Scientist: The target is a carrier domain-containing protein from Oscillospiraceae: MIFKINYEKVIINTLKEIASDKNINKDTIILKDIYIDSMGWLQFLIKLEKKLKCTFEPDFLAKGKYETVEDLINGIKNYVNSK

The starting nanobody, numbered sequentially rather than by an antibody scheme, is: QVQLVESGGGLVQAGGSLRLSCAASGSDDYIETVGWYRQAPGKQRELVAVIDIFGSTVYADSVEGRSTISSDNAKNTVYLQLSSLKPEDTAVYYCNAKADEEGPSDILYDYWGQGTQVTVSS

Predicted starting complex, target first:
């Protein structure tokens, strides 16, 4: 395919924007090292919907088991590709 | 590395049509946009049309209404359909891809094809 989405770039940059934390990478442990409240996680999903031109169910994050940022990247990638 | 090969140029009479093709090959780079540019003798290279990963398009005023850019992901190819051609459309047409490498890099690289000549006779 000539066009493909760089999910790692999109998701990590969006997390850095919301958390105001430039040190986030794919190995970052979400519950331990990322300081985003419930409103921030909603803003994260809203930003991703615009960047990826998709929609997420409101409970997407709550239903997933995402320990690291890499787990979240893979979860989002799989969700977007399943639609 | 992205490699781009243009084809479909040639000699055509004014009022005619051509479809230019840009076939992409190469590494695991993430292509964000593909564009067509043209350069007439003695002039600067100018934008003709650009298409992005979501299918959004931008056209130069000089070709709006007379051109269509599209992609065929299965063939790794972007097309520029030119119609109602005028002698002023005579130029070398170049394909451009803007791509990044793996990971969250902010650096975009430009890749260019060798160009294909379009000549419109009156």
């Amino acid at each position: 395919m000539i066009f493909k989405i760089n999910y790692e770039k999109v998701i990590i940059n969006t997390l850095k924007e919301i958390a105001s934390d430039k040190n986030i990478n794919k190995d970052t442990i979400i519950l331990k090292d990322i300081y985003i409240d419930s409103m921030g996680w909603l803003q994260f999903l809203i930003k991703l919907e615009k960047k990826l031109k998709c929609t997420f169910e409101p409970d997407f994050l709550a239903k997933g088991k995402y320990e690291t940022v890499e787990d979240l990247i893979n979860g989002i990638k799989n969700y977007v590709n399943s639609k | 590395q992205v490699q781009l090969v243009e084809s479909g140029g040639g000699l055509v009479q004014a009022g005619g049509s051509l479809r230019l093709s840009c076939a992409a090959s190469g590494s695991d780079d993430y292509i964000e946009t593909v564009g067509w540019y043209r350069q007439a003798p003695g002039k600067q290279r100018e934008l003709v049309a650009v298409i992005d990963i979501f299918g959004s398009t931008v056209y130069a005023d000089s070709v709006e209404g007379r051109s269509t850019i599209s992609s065929d992901n299965a063939k790794n190819t972007v097309y520029l359909q030119l119609s109602s051609l005028k002698p002023e459309d005579t130029a070398v047409y170049y394909c451009n891809a803007k791509a990044d490498e793996e990971g969250p890099s902010d650096i975009l690289y430009d890749y260019w094809g060798q160009g294909t000549q379009v000549t419109v006779s009156s």

Where do they meet?

Colleague: Mainly along the target's N-terminal loop and adjoining helix. Binder CDR1, CDR2 and framework residues surround target F3, CDR3 reaches target N6, E8 and K9, and CDR2 also meets target L52 and K53. All structures and outcomes here are computed predictions, not experimental findings.

Scientist: Binder D28 has a backbone hydrogen bond with target K4, and S56 grazes target K53. How would D28W/S56Q change engagement?

Colleague: It weakens predicted engagement. No reliable pose emerges, so the cause is unclear.

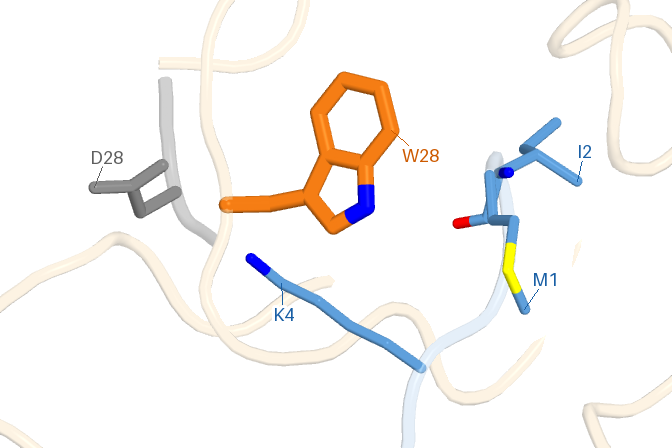
D28W laid onto the earlier pose near target M1, I2 and K4, with the old side chain gray, the new orange and the target blue. In every panel, a dashed line is a polar contact in that particular model; the description keeps to bonds found in a majority of the models.

Scientist: Binder Y30 lies along target K4, I5 and N6, I31 touches target F3, and D100 forms a salt bridge with target K9. Could Y30R/I31W/D100G cost some grip?

Colleague: Yes, the modelled grip loosens. Placement is uncertain, though losing the tyrosine ring or crowding target F3 might contribute.

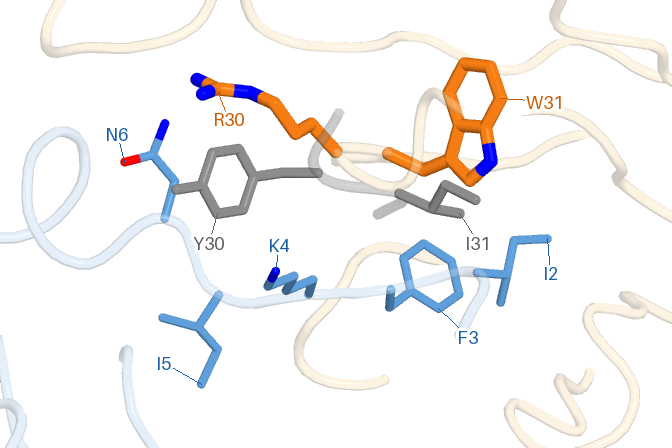
Y30R/I31W beside target I2 through N6.

Scientist: Binder I53 contacts target F3, K4 and I5, D100 pairs with target K9, and E102 has no lasting contact. Does I53L/D100S/E102P impair binding?

Colleague: No, predicted binding improves, making this the incumbent. L53 keeps only target F3, S100 hydrogen-bonds to target N6, and P102 stays free. Binder I31 gains target I2, and binder I51 gains target F3. Hydrophobic packing may improve while proline stiffens CDR3, but no replacement can be credited alone.

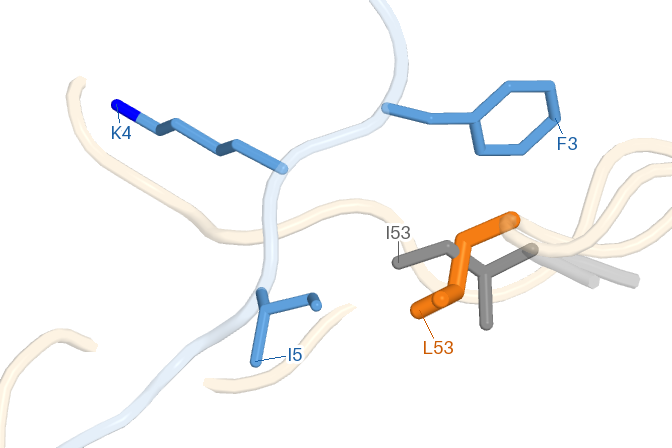
I53L beside target F3, K4 and I5.

Scientist: Binder I51 rests against target F3, and D106 hydrogen-bonds to target N13. Does I51Y/D106N leave affinity intact?

Colleague: No, predicted affinity drops. Both keep their partners, but binder V34, S71 and N76 lose packing against target I2, F3 and M1, respectively. Tyrosine's bulk may disturb that cluster.

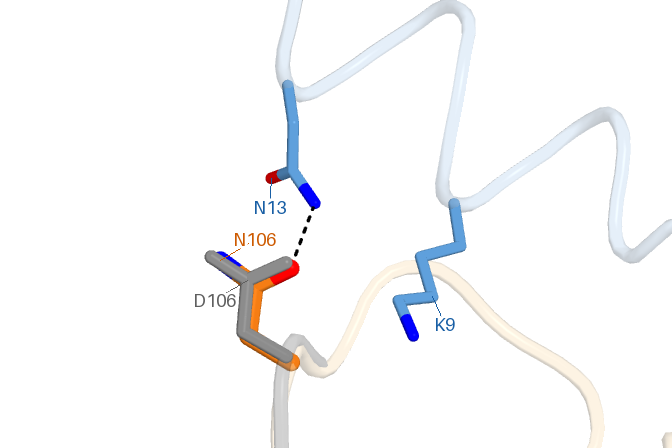
D106N near target K9 and N13.

Scientist: Assess whether D106N alone, at that bond to target N13, damages binding.

Colleague: It doesn't; computed binding is about the same, and the incumbent stays. N106 keeps the hydrogen bond, so the charge seems dispensable, which points to I51Y in the previous round.

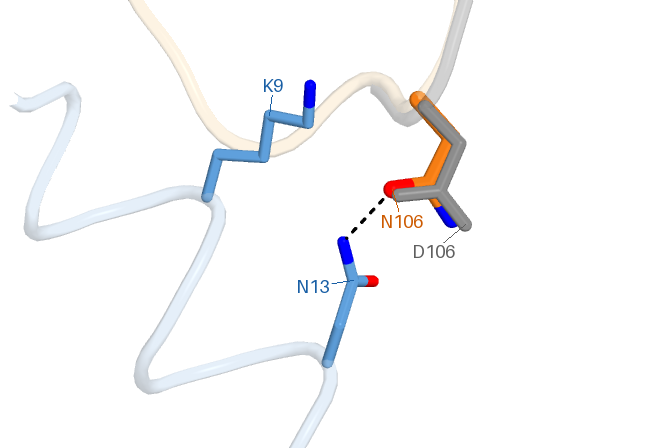
D106N alone, with target K9 and N13.

Scientist: Binder P104 sits against target I12 and has a backbone hydrogen bond with target N13. How would P104R change engagement?

Colleague: Predicted engagement weakens sharply. R104 finds no stable partner, and binder E101 and G103 lose their backbone bonds with target N6, despite new contacts elsewhere with target K9 and K51. Proline probably both covers a hydrophobic spot on the helix and shapes CDR3.

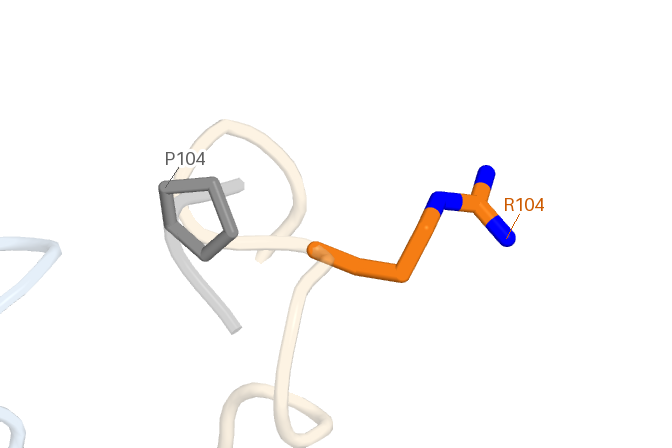
P104R, with the old binder laid onto the new pose and no target residue near enough to draw.

Scientist: Binder D29 brushes target K4, Y30 lines target K4 through N6, and S100 bonds to target N6. Could D29F/Y30N/S100A cost some grip?

Colleague: Yes, the expected grip loosens greatly, with no dependable pose. Removing both an aromatic surface and a hydrogen-bonding hydroxyl may be responsible.

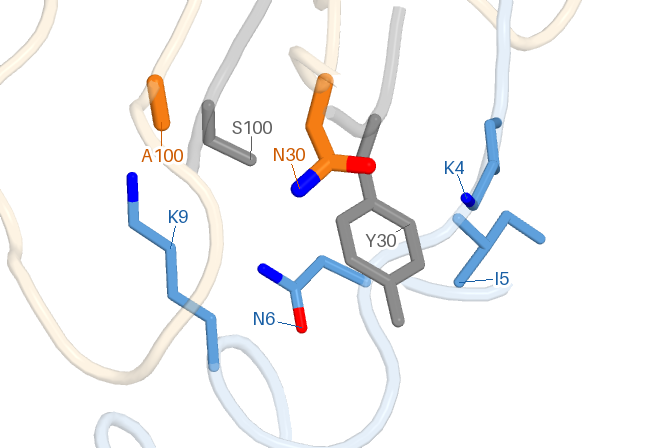
Y30N/S100A near target K4, I5, N6 and K9.

Scientist: Returning to binder D106 and its bond with target N13, does D106E impair binding?

Colleague: No, modelled binding improves, and E106 joins the incumbent. It lies against target N13, although near the like charge of target E17. Since asparagine changes little, glutamate's extra reach is the likely benefit.

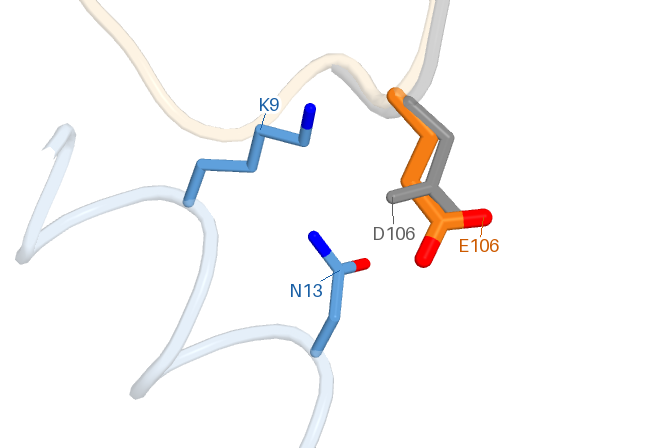
D106E beside target K9 and N13.

Scientist: Binder D28 now only skims target K4, while S100 bonds to target N6 and G103 has a backbone bond there. Does D28E/S100T/G103S leave affinity intact?

Colleague: No, predicted affinity falls steeply, and the pose is unresolved. CDR3 may need glycine's backbone freedom, though this round doesn't isolate that.

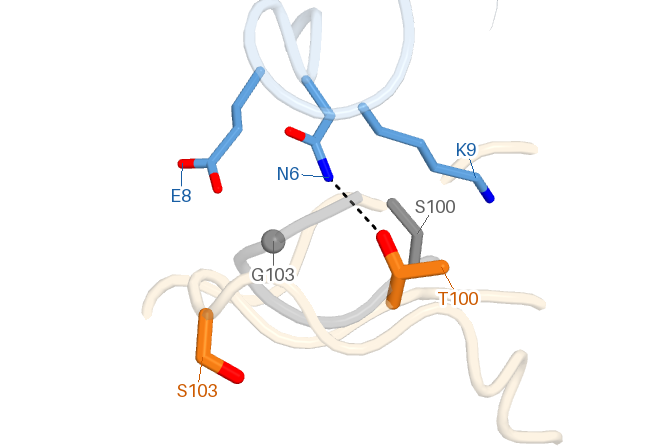
S100T/G103S near target N6, E8 and K9.

Scientist: Binder D29 grazes target K4, and S56 has no consistent partner. Assess whether D29A/S56D damages binding.

Colleague: It doesn't; predicted binding improves, and both replacements carry forward. A29 remains marginal, while D56 forms a salt bridge with target K53. That charge pairing is a plausible reason, though alanine may contribute.

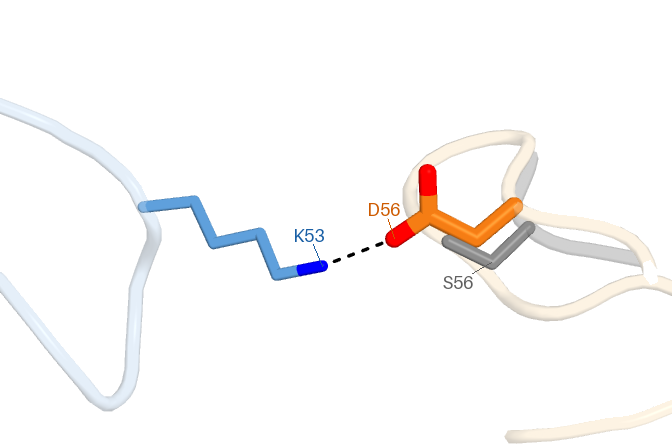
S56D beside target K53.

Scientist: Binder I31 touches target I2 and F3, F54 covers target L52 and K53, and D56 holds that bridge. How would I31V/F54L/D56W change engagement?

Colleague: Modelled engagement becomes much weaker. V31 loses target I2, L54 loses target L52 while adding a backbone bond with target K53, and W56 holds nothing steadily. Reduced hydrophobic coverage and the missing bridge probably combine.

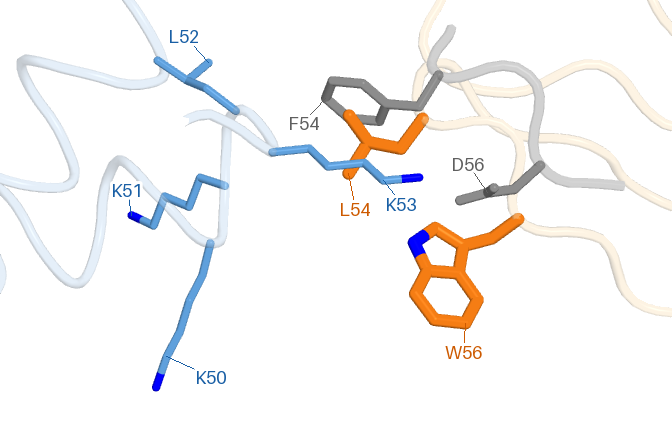
F54L/D56W beside target K50 through K53.

Scientist: Binder F54 covers that same patch, and P104 meets target E8, I12 and N13. Could F54Y/P104G cost some grip?

Colleague: Yes, the predicted grip loosens. Y54 trades target L52 for a hydrogen bond to target K51's backbone. G104 keeps only the backbone bond with target N13, and binder G103 switches from target N6 to K9. The new polar contacts apparently don't repay the lost packing.

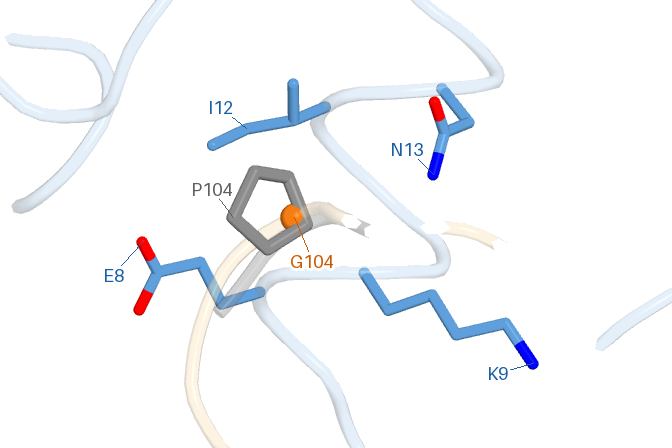
P104G beside target E8, K9, I12 and N13.

Scientist: Binder A29 skims target K4, S100 bonds to target N6, and E106 leans on target N13. Does A29I/S100Y/E106R impair binding?

Colleague: Yes, predicted binding is severely impaired. Without a trustworthy pose, crowding by tyrosine and repulsion between arginine and target K9 are only possibilities.

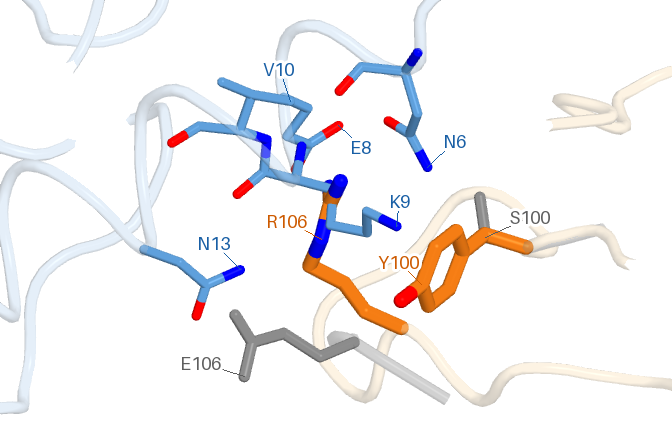
S100Y/E106R laid onto the earlier pose near target N6, K9 and N13.

Scientist: Binder I51 contacts target F3, G103 has its backbone bond with target N6, and L108 brushes target K9. Does I51V/G103T/L108Q leave affinity intact?

Colleague: No, computed affinity drops greatly. V51 retains target F3, but T103 scarcely reaches target N6 and Q108 has no regular partner. Binder V78 loses target F3, and binder P104 and E106 lose their interactions with target N13. Branched threonine may displace CDR3.

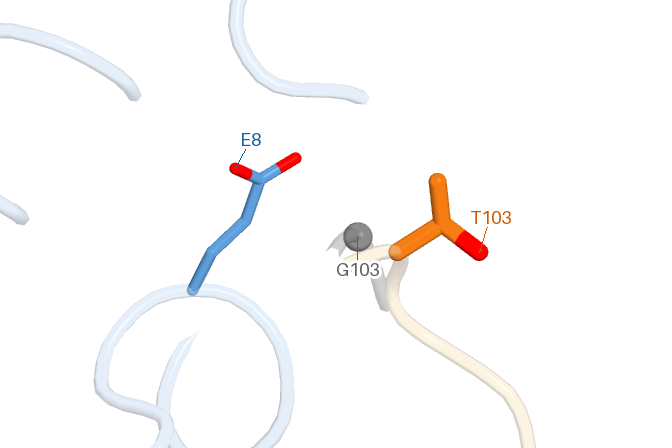
G103T near target E8.

Scientist: Binder T33, in CDR1, hardly contacts target F3. Assess whether T33P damages binding.

Colleague: It does; predicted binding suffers badly. The faint contact persists, so contacts don't explain it. Proline may strain the backbone between the binder's interface residues E32 and V34.

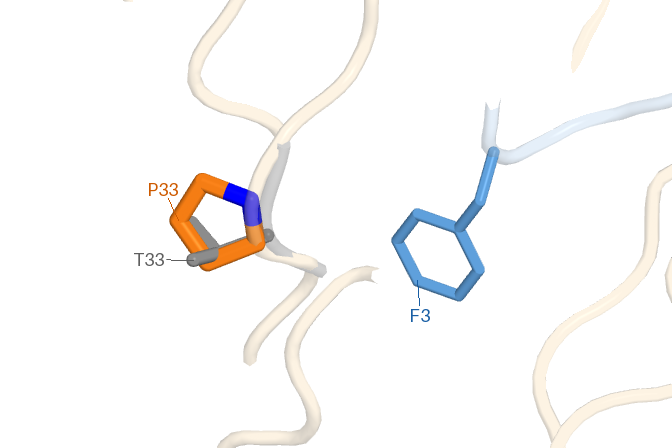
T33P near target F3.

Scientist: Binder V34 nestles against target I2 and F3, D52 grazes target F3, and G103 bonds with target N6. How would V34L/D52I/G103L change engagement?

Colleague: Expected engagement is far weaker, with no convincing placement. Added bulk may crowd either region. Every round replacing binder G103 so far fares badly, though always alongside other replacements.

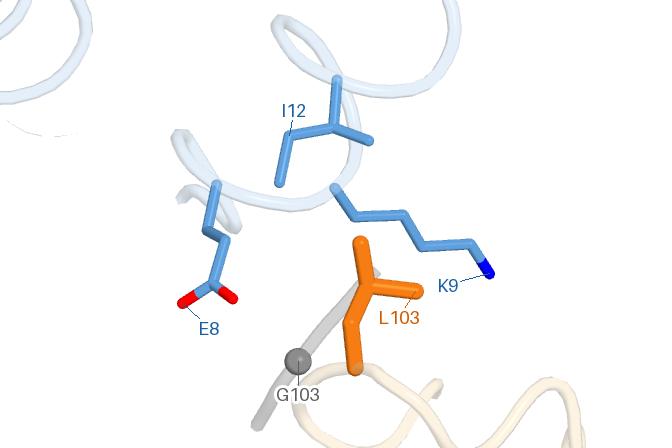
G103L near target E8, K9 and I12.

Scientist: Binder A29 brushes target K4, D56 pairs with target K53, and S100 bonds to target N6. Could A29D/D56S/S100T cost some grip?

Colleague: Yes, the modelled grip loosens. D29 stays peripheral, and T100 keeps the bond while touching target K9. However, the salt bridge disappears and binder I31 loses target I2, which may explain the decline.

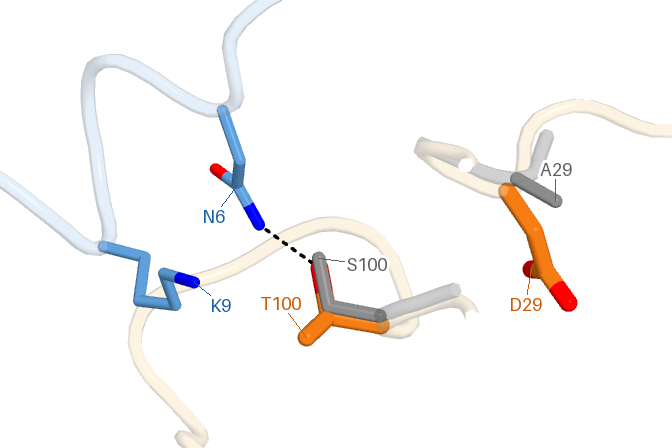
A29D/S100T with target N6 and K9.

Scientist: In the current incumbent, binder P104 contacts target E8, I12 and N13. Does P104R impair binding here?

Colleague: Yes, predicted binding is again heavily impaired. R104 lacks a lasting contact, binder E101 and G103 lose their bonds with target N6, and binder E106 comes off target N13. This supports proline's proposed role in organizing the loop.

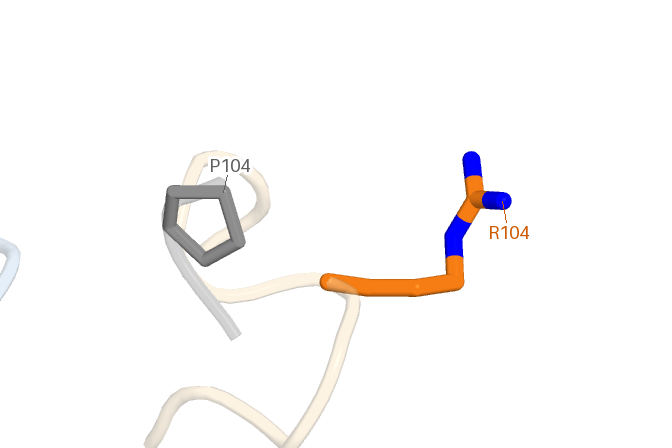
P104R, with the earlier binder overlaid on the new pose and no target residue within drawing range.

Scientist: Binder A29 only just reaches target K4. Does A29Q leave affinity intact?

Colleague: No, predicted affinity drops. Q29 touches it just as lightly, so the contacts offer no explanation.

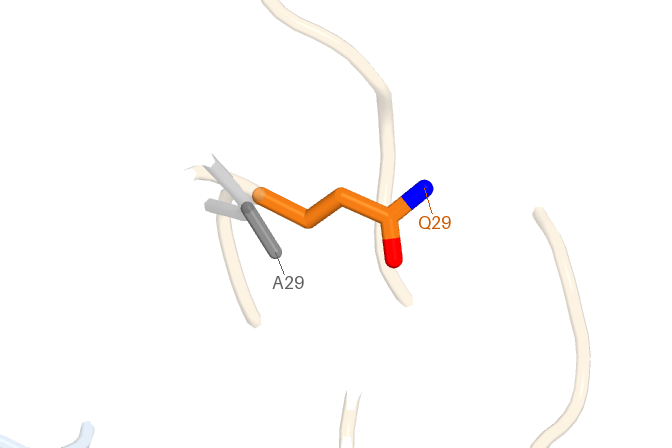
A29Q, with no target residue close enough to show.

Scientist: Which design comes out best overall?

Colleague: The one carrying D29A/I53L/S56D/D100S/E102P/D106E, predicted to bind far better than the start, with a confidently modelled interface: QVQLVESGGGLVQAGGSLRLSCAASGSDAYIETVGWYRQAPGKQRELVAVIDLFGDTVYADSVEGRSTISSDNAKNTVYLQLSSLKPEDTAVYYCNAKASEPGPSEILYDYWGQGTQVTVSS

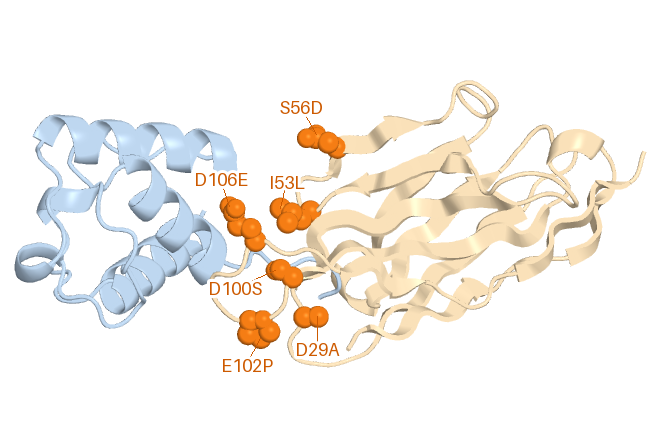
The final complex, with the target pale blue, the binder pale orange and side chains differing from the start as orange spheres.

Scientist: What does this target want from a binder?

Colleague: The predictions favor a hydrophobic cradle for target I2 and F3, built from binder A24, I31, V34, I51, L53 and V78. Binder N76 hydrogen-bonds to the target's N-terminal backbone, while aromatic Y30 and F54 cover neighboring patches. The binder's acidic E32 and D56 pair with target K9 and K53, respectively.

In CDR3, they favor small, polar S100 and flexible G103 beside target N6, rigid P104 against the target helix, and glutamate's reach at 106. On the binder, they argue against arginine at 104, proline at 33 and glutamine in place of alanine at 29. More tentatively, they also disfavor a bulky ring at 51 or any side chain at 103.